Biochemist: The target is a bacterial integron gene cassette protein: MSEYKFTQYFENDVLLKRPYLKKEWCIRVIQNPLKCEPQENNRFRFWGIIPEFDNKILRVITLENKTTIHNAFPDRRFKL
The starting antibody Fv, with its heavy chain (HC) and light chain (LC) each numbered sequentially, is: VH: EVQLVESGGGLVQPGGSLRLSCAASGFTLSKYFIHWVRQAPGKGLEWVARINTGFGLTNYADSVKGRFTISADTSKNTAYLQMNSLRAEDTAVYYCARAIGGSLPNILAYWGQGTLVTVSS VL: DIQMTQSPSSLSASVGDRVTITCRASQDVLELLAWYQQKPGKAPKLLIYSADTLESGVPSRFSGSGSGTDFTLTISSLQPEDFATYYCQQAVFPPATFGQGTKVEIK

Predicted complex (target, then binder):
């Protein structure tokens, strides 16, 4: 099982902008995504539903190792 | 042509072990989620486990967690289900299945014909 | 876990009939709902995914609708090869779960 880490951008920027986010939500989404795919700059994105956050879809972006979380936000425009 | 062929089923006593194989052809196994789904005689479908080696992800149903291990050998393009501590309720036809695409993990477009596991004294 | 409840559990119908099968999720599953067909002794076959998108090669008499918690599979004019068991499956929450099945039999 890989150890999960968070970038300084996540700690110092993302969490400040979005104080409602929980690190545990990000890990849960990565471990059990409803959708996942590569994106630009050797990053990866994952989507998952967060029941305790009004069933919102969270998009989580990781670095290339898929275990270092860089960004996360509710994806209001999510479509399959 | 995408194909999945399961093997390794058979009769085993409770507490025993079996390893199932799912030989894939027509696609690169590491690009897709591969699932095991089982069906007890006369019953419905029950999801068991999934793996994607490209994403480094494995997941298990609670009913098998700690007893079953899903794995893959990309050089053989084959997925495996190691089943330990087998119980009578594990008796089922075991299907392997591939997700429809690399980005939609849980929609199962391609299925093998299944292999029967019977757990009986 | 998410419960997926199909109705009816079984039905009898004649060739040419319009058949409707429903699937209800215990929680909102968005549009991530798939339908499978299974004939005796065979593996399931994907019919519809994302609630309403037909898989390649599936006849146009099959259609799906719904979102959230309530979903419907419709066969507009039942054919002899459609007598089978049908399963819905949600693809949002782990574990991905199937309905209990609906058996469609010859009347």
């Amino acid at each position: 099982m890989s150890e999960y880490k968070f970038t300084q951008y996540f700690e110092n920027d993302v969490l400040l902008k979005r104080p409602y986010l929980k690190k545990e939500w990000c890990i849960r989404v990565i471990q059990n995504p409803l959708k996942c795919e590569p994106q630009e700059n050797n990053r990866f994105r994952f989507w998952g539903i967060i029941p305790e956050f009004d069933n919102k879809i969270l998009r989580v972006i990781t670095l290339e190792n898929k275990t270092t979380i860089h960004n996360a936000f509710p994806d209001r425009r999510f479509k399959l | 042509e995408v194909q999945l062929v399961e093997s390794g089923g058979g009769l085993v006593q409770p507490g025993g072990s079996l390893r199932l194989s799912c030989a894939a052809s027509g696609f690169t196994l590491s690009k897709y989620f591969i699932h095991w789904v089982r069906q007890a005689p006369g019953k419905g479908l029950e999801w068991v486990a999934r793996i994607n080696t490209g994403f480094g992800l494995t997941n298990y149903a609670d009913s098998v967690k700690g007893r079953f291990t899903i794995s893959a050998d990309t050089s053989k393009n084959t997925a495996y289900l190691q089943m330990n501590s087998l119980r009578a309720e594990d008796t089922a036809v075991y299907y392997c299945a591939r997700a429809i695409g690399g980005s939609l993990p849980n929609i199962l477009a391609y299925w093998g014909q299944g292999t029967l596991v019977t757990v009986s004294s | 876990d998410i419960q997926m409840t199909q109705s009816p559990s079984s039905l009898s119908a004649s060739v040419g009939d319009r058949v409707t099968i429903t699937c209800r999720a215990s929680q909102d599953v968005l549009e991530l709902l798939a339908w499978y067909q299974q004939k005796p002794g065979k593996a399931p076959k994907l019919l519809i995914y994302s609630a309403d998108t037909l898989e390649s090669g599936v006849p146009s008499r099959f259609s799906g609708s719904g979102s959230g918690t309530d979903f419907t599979l419709t066969i507009s004019s039942l054919q002899p090869e459609d007598f089978a068991t049908y399963y819905c499956q949600q693809a949002v929450f782990p574990p991905a779960t199937f309905g209990q099945g609906t058996k469609v039999e010859i009347k």

Structural biologist: All structures and binding changes here come from a computational model assessing predicted interfaces, not from measurement.

Biochemist: What happens with HC F to L at position 55 and L to V at position 57?

Structural biologist: HC F55 lies against target C36, F44, F46 and K66, and HC L57 against Q31 and P33. Predicted binding is essentially unchanged, so the start remains the running best. Both smaller residues settle on target Q31, and new hydrogen bonds from HC R50 and N52 may offset the lost contacts.

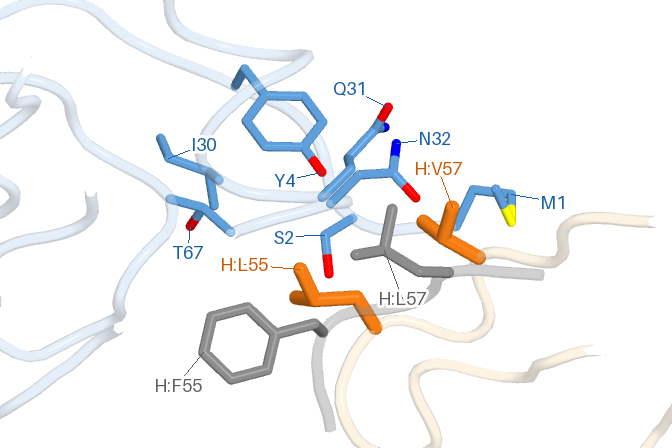
HC F55L and L57V near target I30, Q31 and N32, with the old binder laid onto the new pose (old side chains gray, new orange, target blue). The close-ups each come from a single predicted structure, whose polar contacts are dashed; the text follows the consensus of the predictions, so the two can differ.

Biochemist: And HC F to I at position 33, with L to F at position 57?

Structural biologist: HC F33 rests on target C36, and HC L57 on Q31 and P33. This variant is predicted to bind far more weakly. It has no reliable pose, so contacts cannot explain the loss.

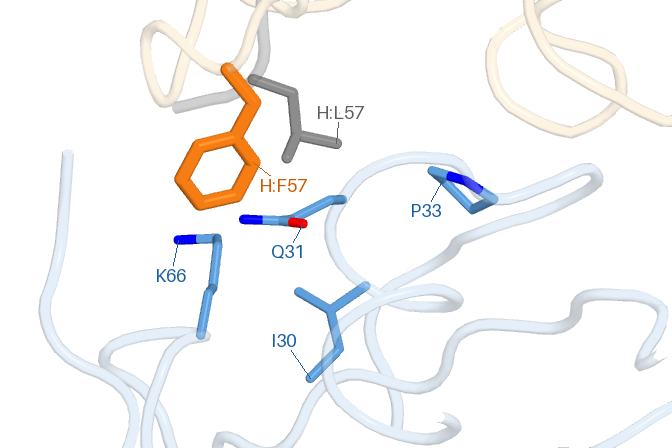
HC L57F near target Q31 and P33, with the variant laid onto the earlier pose.

Biochemist: How about HC F to Y at position 33, plus N to K at position 59?

Structural biologist: HC F33 touches target C36, while HC N59 hydrogen-bonds to N32 and the Q31 backbone. The pair is computed to be unfavorable. Its placement is uncertain, so I cannot apportion the effect.

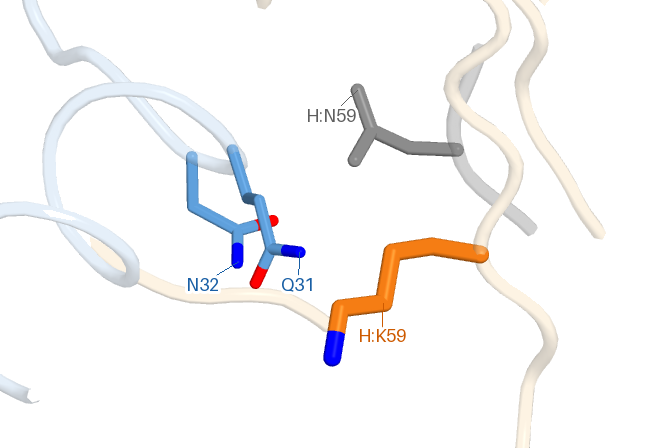
HC N59K beside target Q31 and N32.

Biochemist: What of HC F to V at position 33 and S to F at position 103?

Structural biologist: Alongside the HC F33 contact with target C36, HC S103 leans on K35 and bonds to C36, backbone to backbone. The variant ranks worse, again without a trustworthy pose. All these poorly placed variants replace HC F33, though always with another mutation.

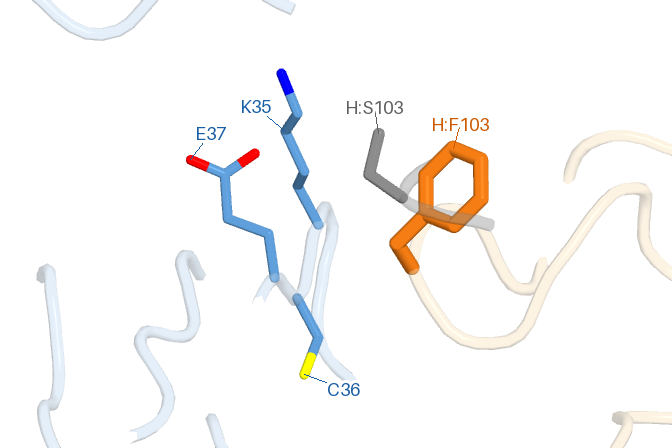
HC S103F near target K35, C36 and E37.

Biochemist: Next is HC P to S at position 105, with LC L to R at position 30.

Structural biologist: HC P105 sits against target L34, and LC L30 against I57. The result is predicted to bind far more tightly and becomes the running best. HC S105 hydrogen-bonds to the target L34 backbone. LC R30 bonds to the target N55 backbone and lies along N55, I57 and L80. Elsewhere, HC R50 gains a bond to the target P33 backbone, while HC G54 and S103 lose their backbone bonds. Both new residues can donate hydrogen bonds that the old ones cannot, which probably helps, but their effects are not separated.

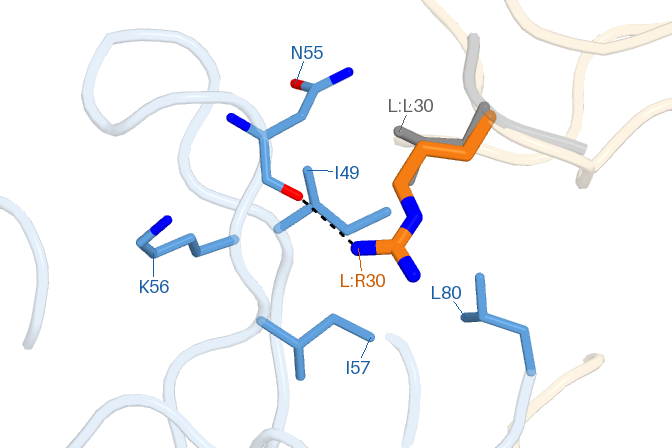
LC L30R near target N55, I57 and L80, with the old binder laid onto the new pose.

Biochemist: What does LC R to Y at position 30 do?

Structural biologist: LC R30 spans target N55, I57 and L80. With tyrosine, the design ranks far worse, so arginine stays. The ring touches target I49 and still hydrogen-bonds to N55, but leaves I57 and L80, and LC D28 loses its bonding to N55. Arginine's flexible reach seems to suit this site better than a rigid ring.

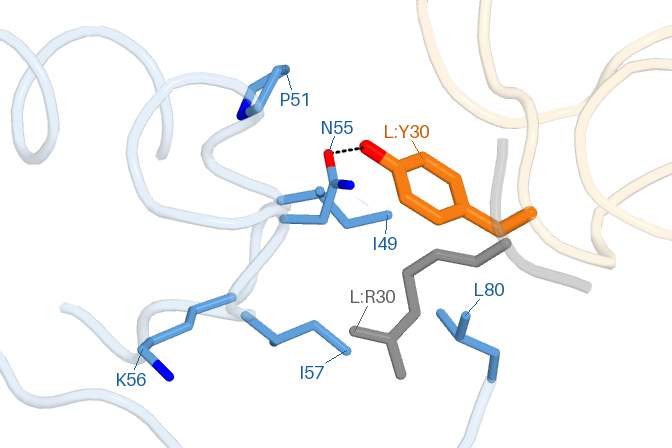
LC R30Y among target I49, N55, I57 and L80.

Biochemist: And LC P to T at position 94?

Structural biologist: LC P94 only grazes target N32. Threonine is predicted to bind better and joins the running best. It hydrogen-bonds to target N32 through both backbone and side chain. The likely reason is that it supplies a backbone NH and a hydroxyl, both absent in proline, beside a polar amide.

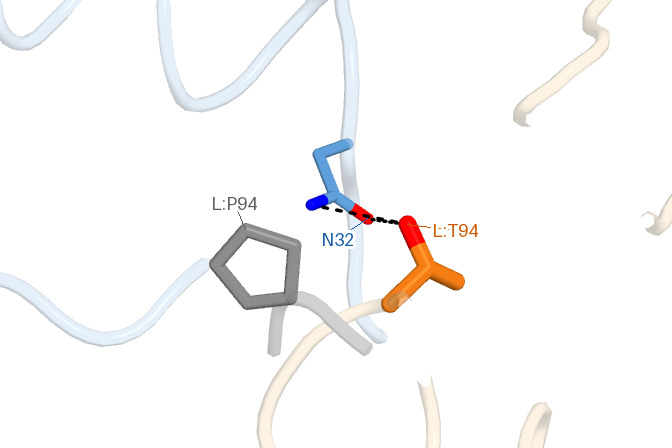
LC P94T beside target N32.

Biochemist: What about LC V to A at position 92?

Structural biologist: LC V92 contacts target I49. The variant ranks about level, so valine is kept. Alanine just brushes target L34 and I49, but LC R30 picks up I49 and I57, perhaps compensating.

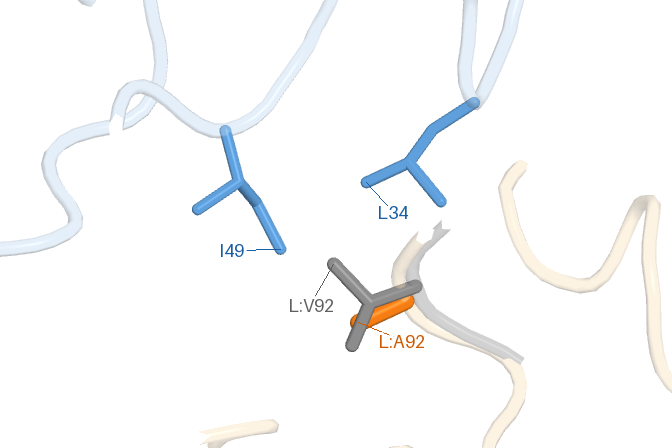
LC V92A near target L34 and I49.

Biochemist: Suppose LC V to A at position 92 comes with HC F to W at position 33.

Structural biologist: The original residues touch target I49 and C36, respectively. Together the mutations are computed to be strongly unfavorable, and no dependable pose emerges. Since the alanine alone is neutral, tryptophan is the likely cause, possibly through its bulk.

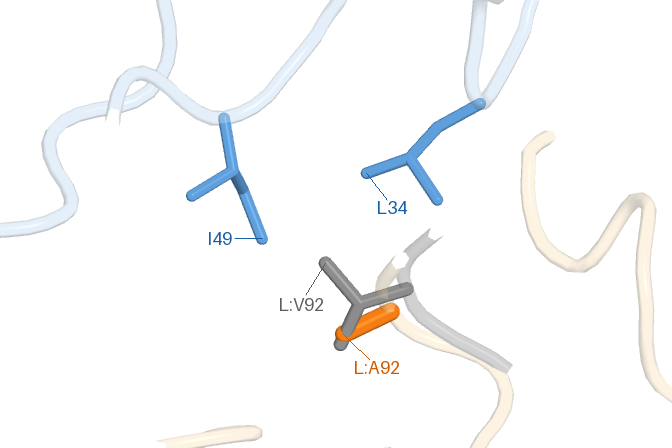
LC V92A near target L34 and I49, with the variant laid onto the earlier pose.

Biochemist: Then HC S to V at position 103, with LC T to I at position 94?

Structural biologist: HC S103 now touches target F78 and hydrogen-bonds to the K79 backbone, while LC T94 bonds to N32. This combination is predicted to bind much worse. HC V103 nestles against target K35, F78 and L80, but LC I94 hardly reaches N32. Both positions lose their hydrogen bonds, and HC R50 loses its bond to target N32. Added nonpolar contact apparently cannot replace that bonding, though either mutation could dominate.

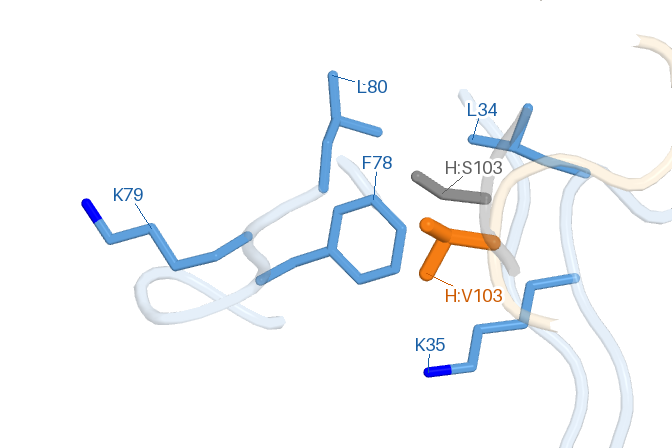
HC S103V near target K35, F78, K79 and L80.

Biochemist: How does LC E to Q at position 55 fare?

Structural biologist: LC E55 has no persistent target contact. The mutation is computed to be neutral and is not kept. Glutamine makes no lasting contact either, so this charge probably matters little.

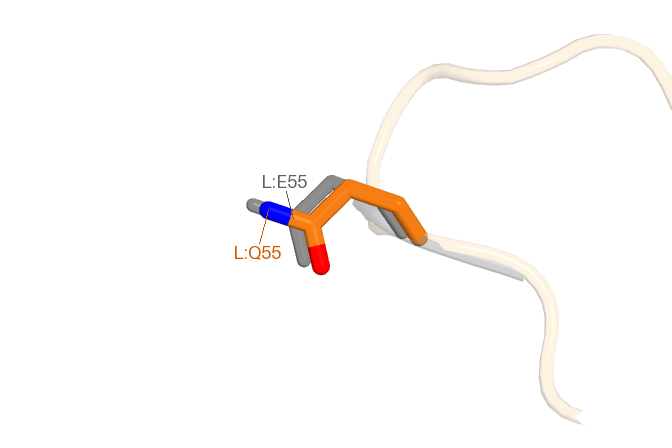
LC E55Q, with no target residue close enough to draw.

Biochemist: And HC G to E at position 102?

Structural biologist: HC G102 skims target L34 and K35. The variant is predicted to bind more weakly. Glutamate only brushes target C36, and neighboring HC S103 loses F78 and the K79 backbone, although HC L104 and S105 gain contacts. Glycine may permit a loop shape that holds the serine in place.

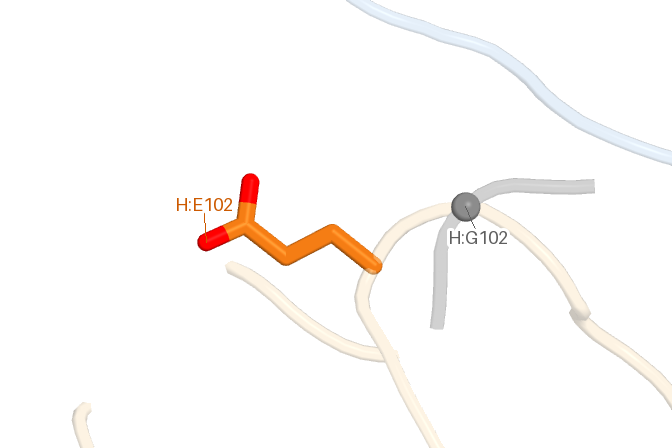
HC G102E, with the old binder laid onto the new pose and no target residue close enough to draw.

Biochemist: What about LC V to I at position 29 and F to L at position 93?

Structural biologist: LC V29 has no steady partner on the target, while LC F93 covers I49 and P51. The pair ranks much worse. LC I29 grazes target N55, and LC L93 leaves I49 and P51 for N32. HC S103 also loses its bond to target K79, and LC R30 its contact with L80. Removing the ring from a hydrophobic patch is a plausible cause, but that mutation is not isolated.

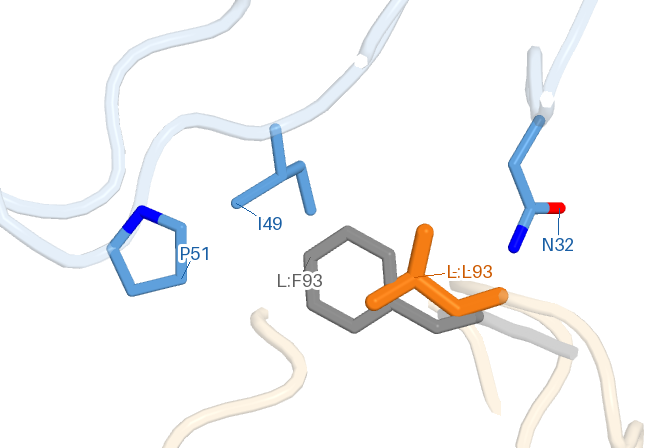
LC F93L near target N32, I49 and P51.

Biochemist: What does HC F to Y at position 33 do by itself?

Structural biologist: HC F33 still rests on target C36. Tyrosine is predicted to bind worse. It makes only glancing contact with target P33 and C36, and LC E31 loses L80. With isoleucine, valine and tryptophan also appearing only in poorer variants, this spot seems to prefer phenylalanine's size and nonpolar ring.

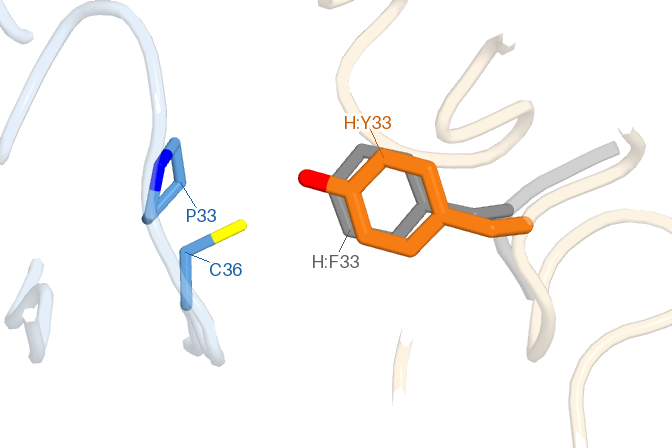
HC F33Y beside target P33 and C36.

Biochemist: And HC K to R at position 31?

Structural biologist: HC K31 makes no sustained target contact. The ranking stays about the same, so lysine remains. Arginine finds no steady partner either, which likely explains the indifference.

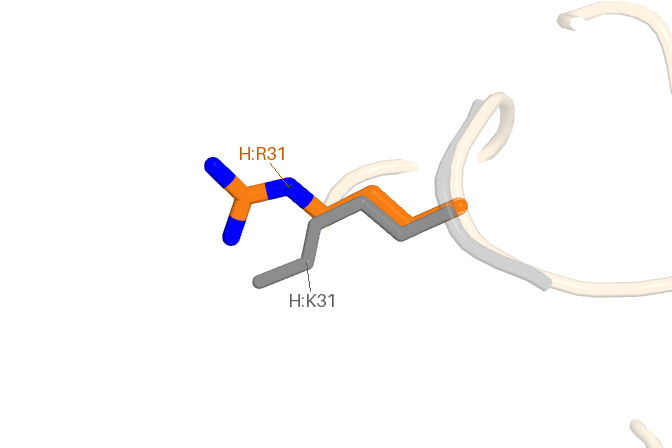
HC K31R, with no target residue close enough to draw.

Biochemist: Which design is best overall?

Structural biologist: The one carrying HC P to S at position 105, LC L to R at position 30 and LC P to T at position 94. It is predicted to bind far better than the start, with a confidently modelled interface: VH: EVQLVESGGGLVQPGGSLRLSCAASGFTLSKYFIHWVRQAPGKGLEWVARINTGFGLTNYADSVKGRFTISADTSKNTAYLQMNSLRAEDTAVYYCARAIGGSLSNILAYWGQGTLVTVSS VL: DIQMTQSPSSLSASVGDRVTITCRASQDVRELLAWYQQKPGKAPKLLIYSADTLESGVPSRFSGSGSGTDFTLTISSLQPEDFATYYCQQAVFTPATFGQGTKVEIK

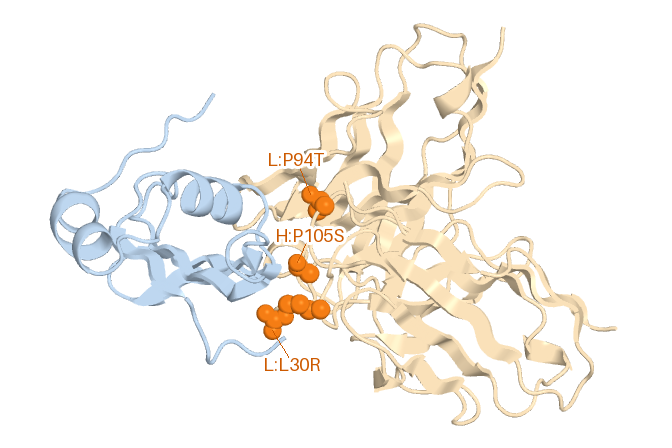
The final complex, target pale blue and binder pale orange, with side chains that differ from the start as orange spheres.

Biochemist: So what does this target want from a binder?

Structural biologist: The predictions favor hydrogen-bonding partners along target Q31 to L34, supplied by HC R50, N59 and S105 and LC T94. They also favor a long, flexible donor at LC 30, where arginine reaches target N55 and L80, and a small polar residue at HC 103 by the K79 backbone, with glycine before it.

For nonpolar contact, they favor phenylalanine at HC 33 against target C36 and, less certainly, at LC 93 over I49 and P51. HC F55 covers target F44 and F46, yet a variant with smaller residues there and at HC 57 ranks similarly. LC 92 tolerates alanine, and conservative changes at HC 31 and LC 55 make little difference.

The predictions argue against replacing HC F33, putting tyrosine at LC 30 or glutamate at HC 102, and swapping the hydroxyl residues at HC 103 and LC 94 together for hydrophobic ones.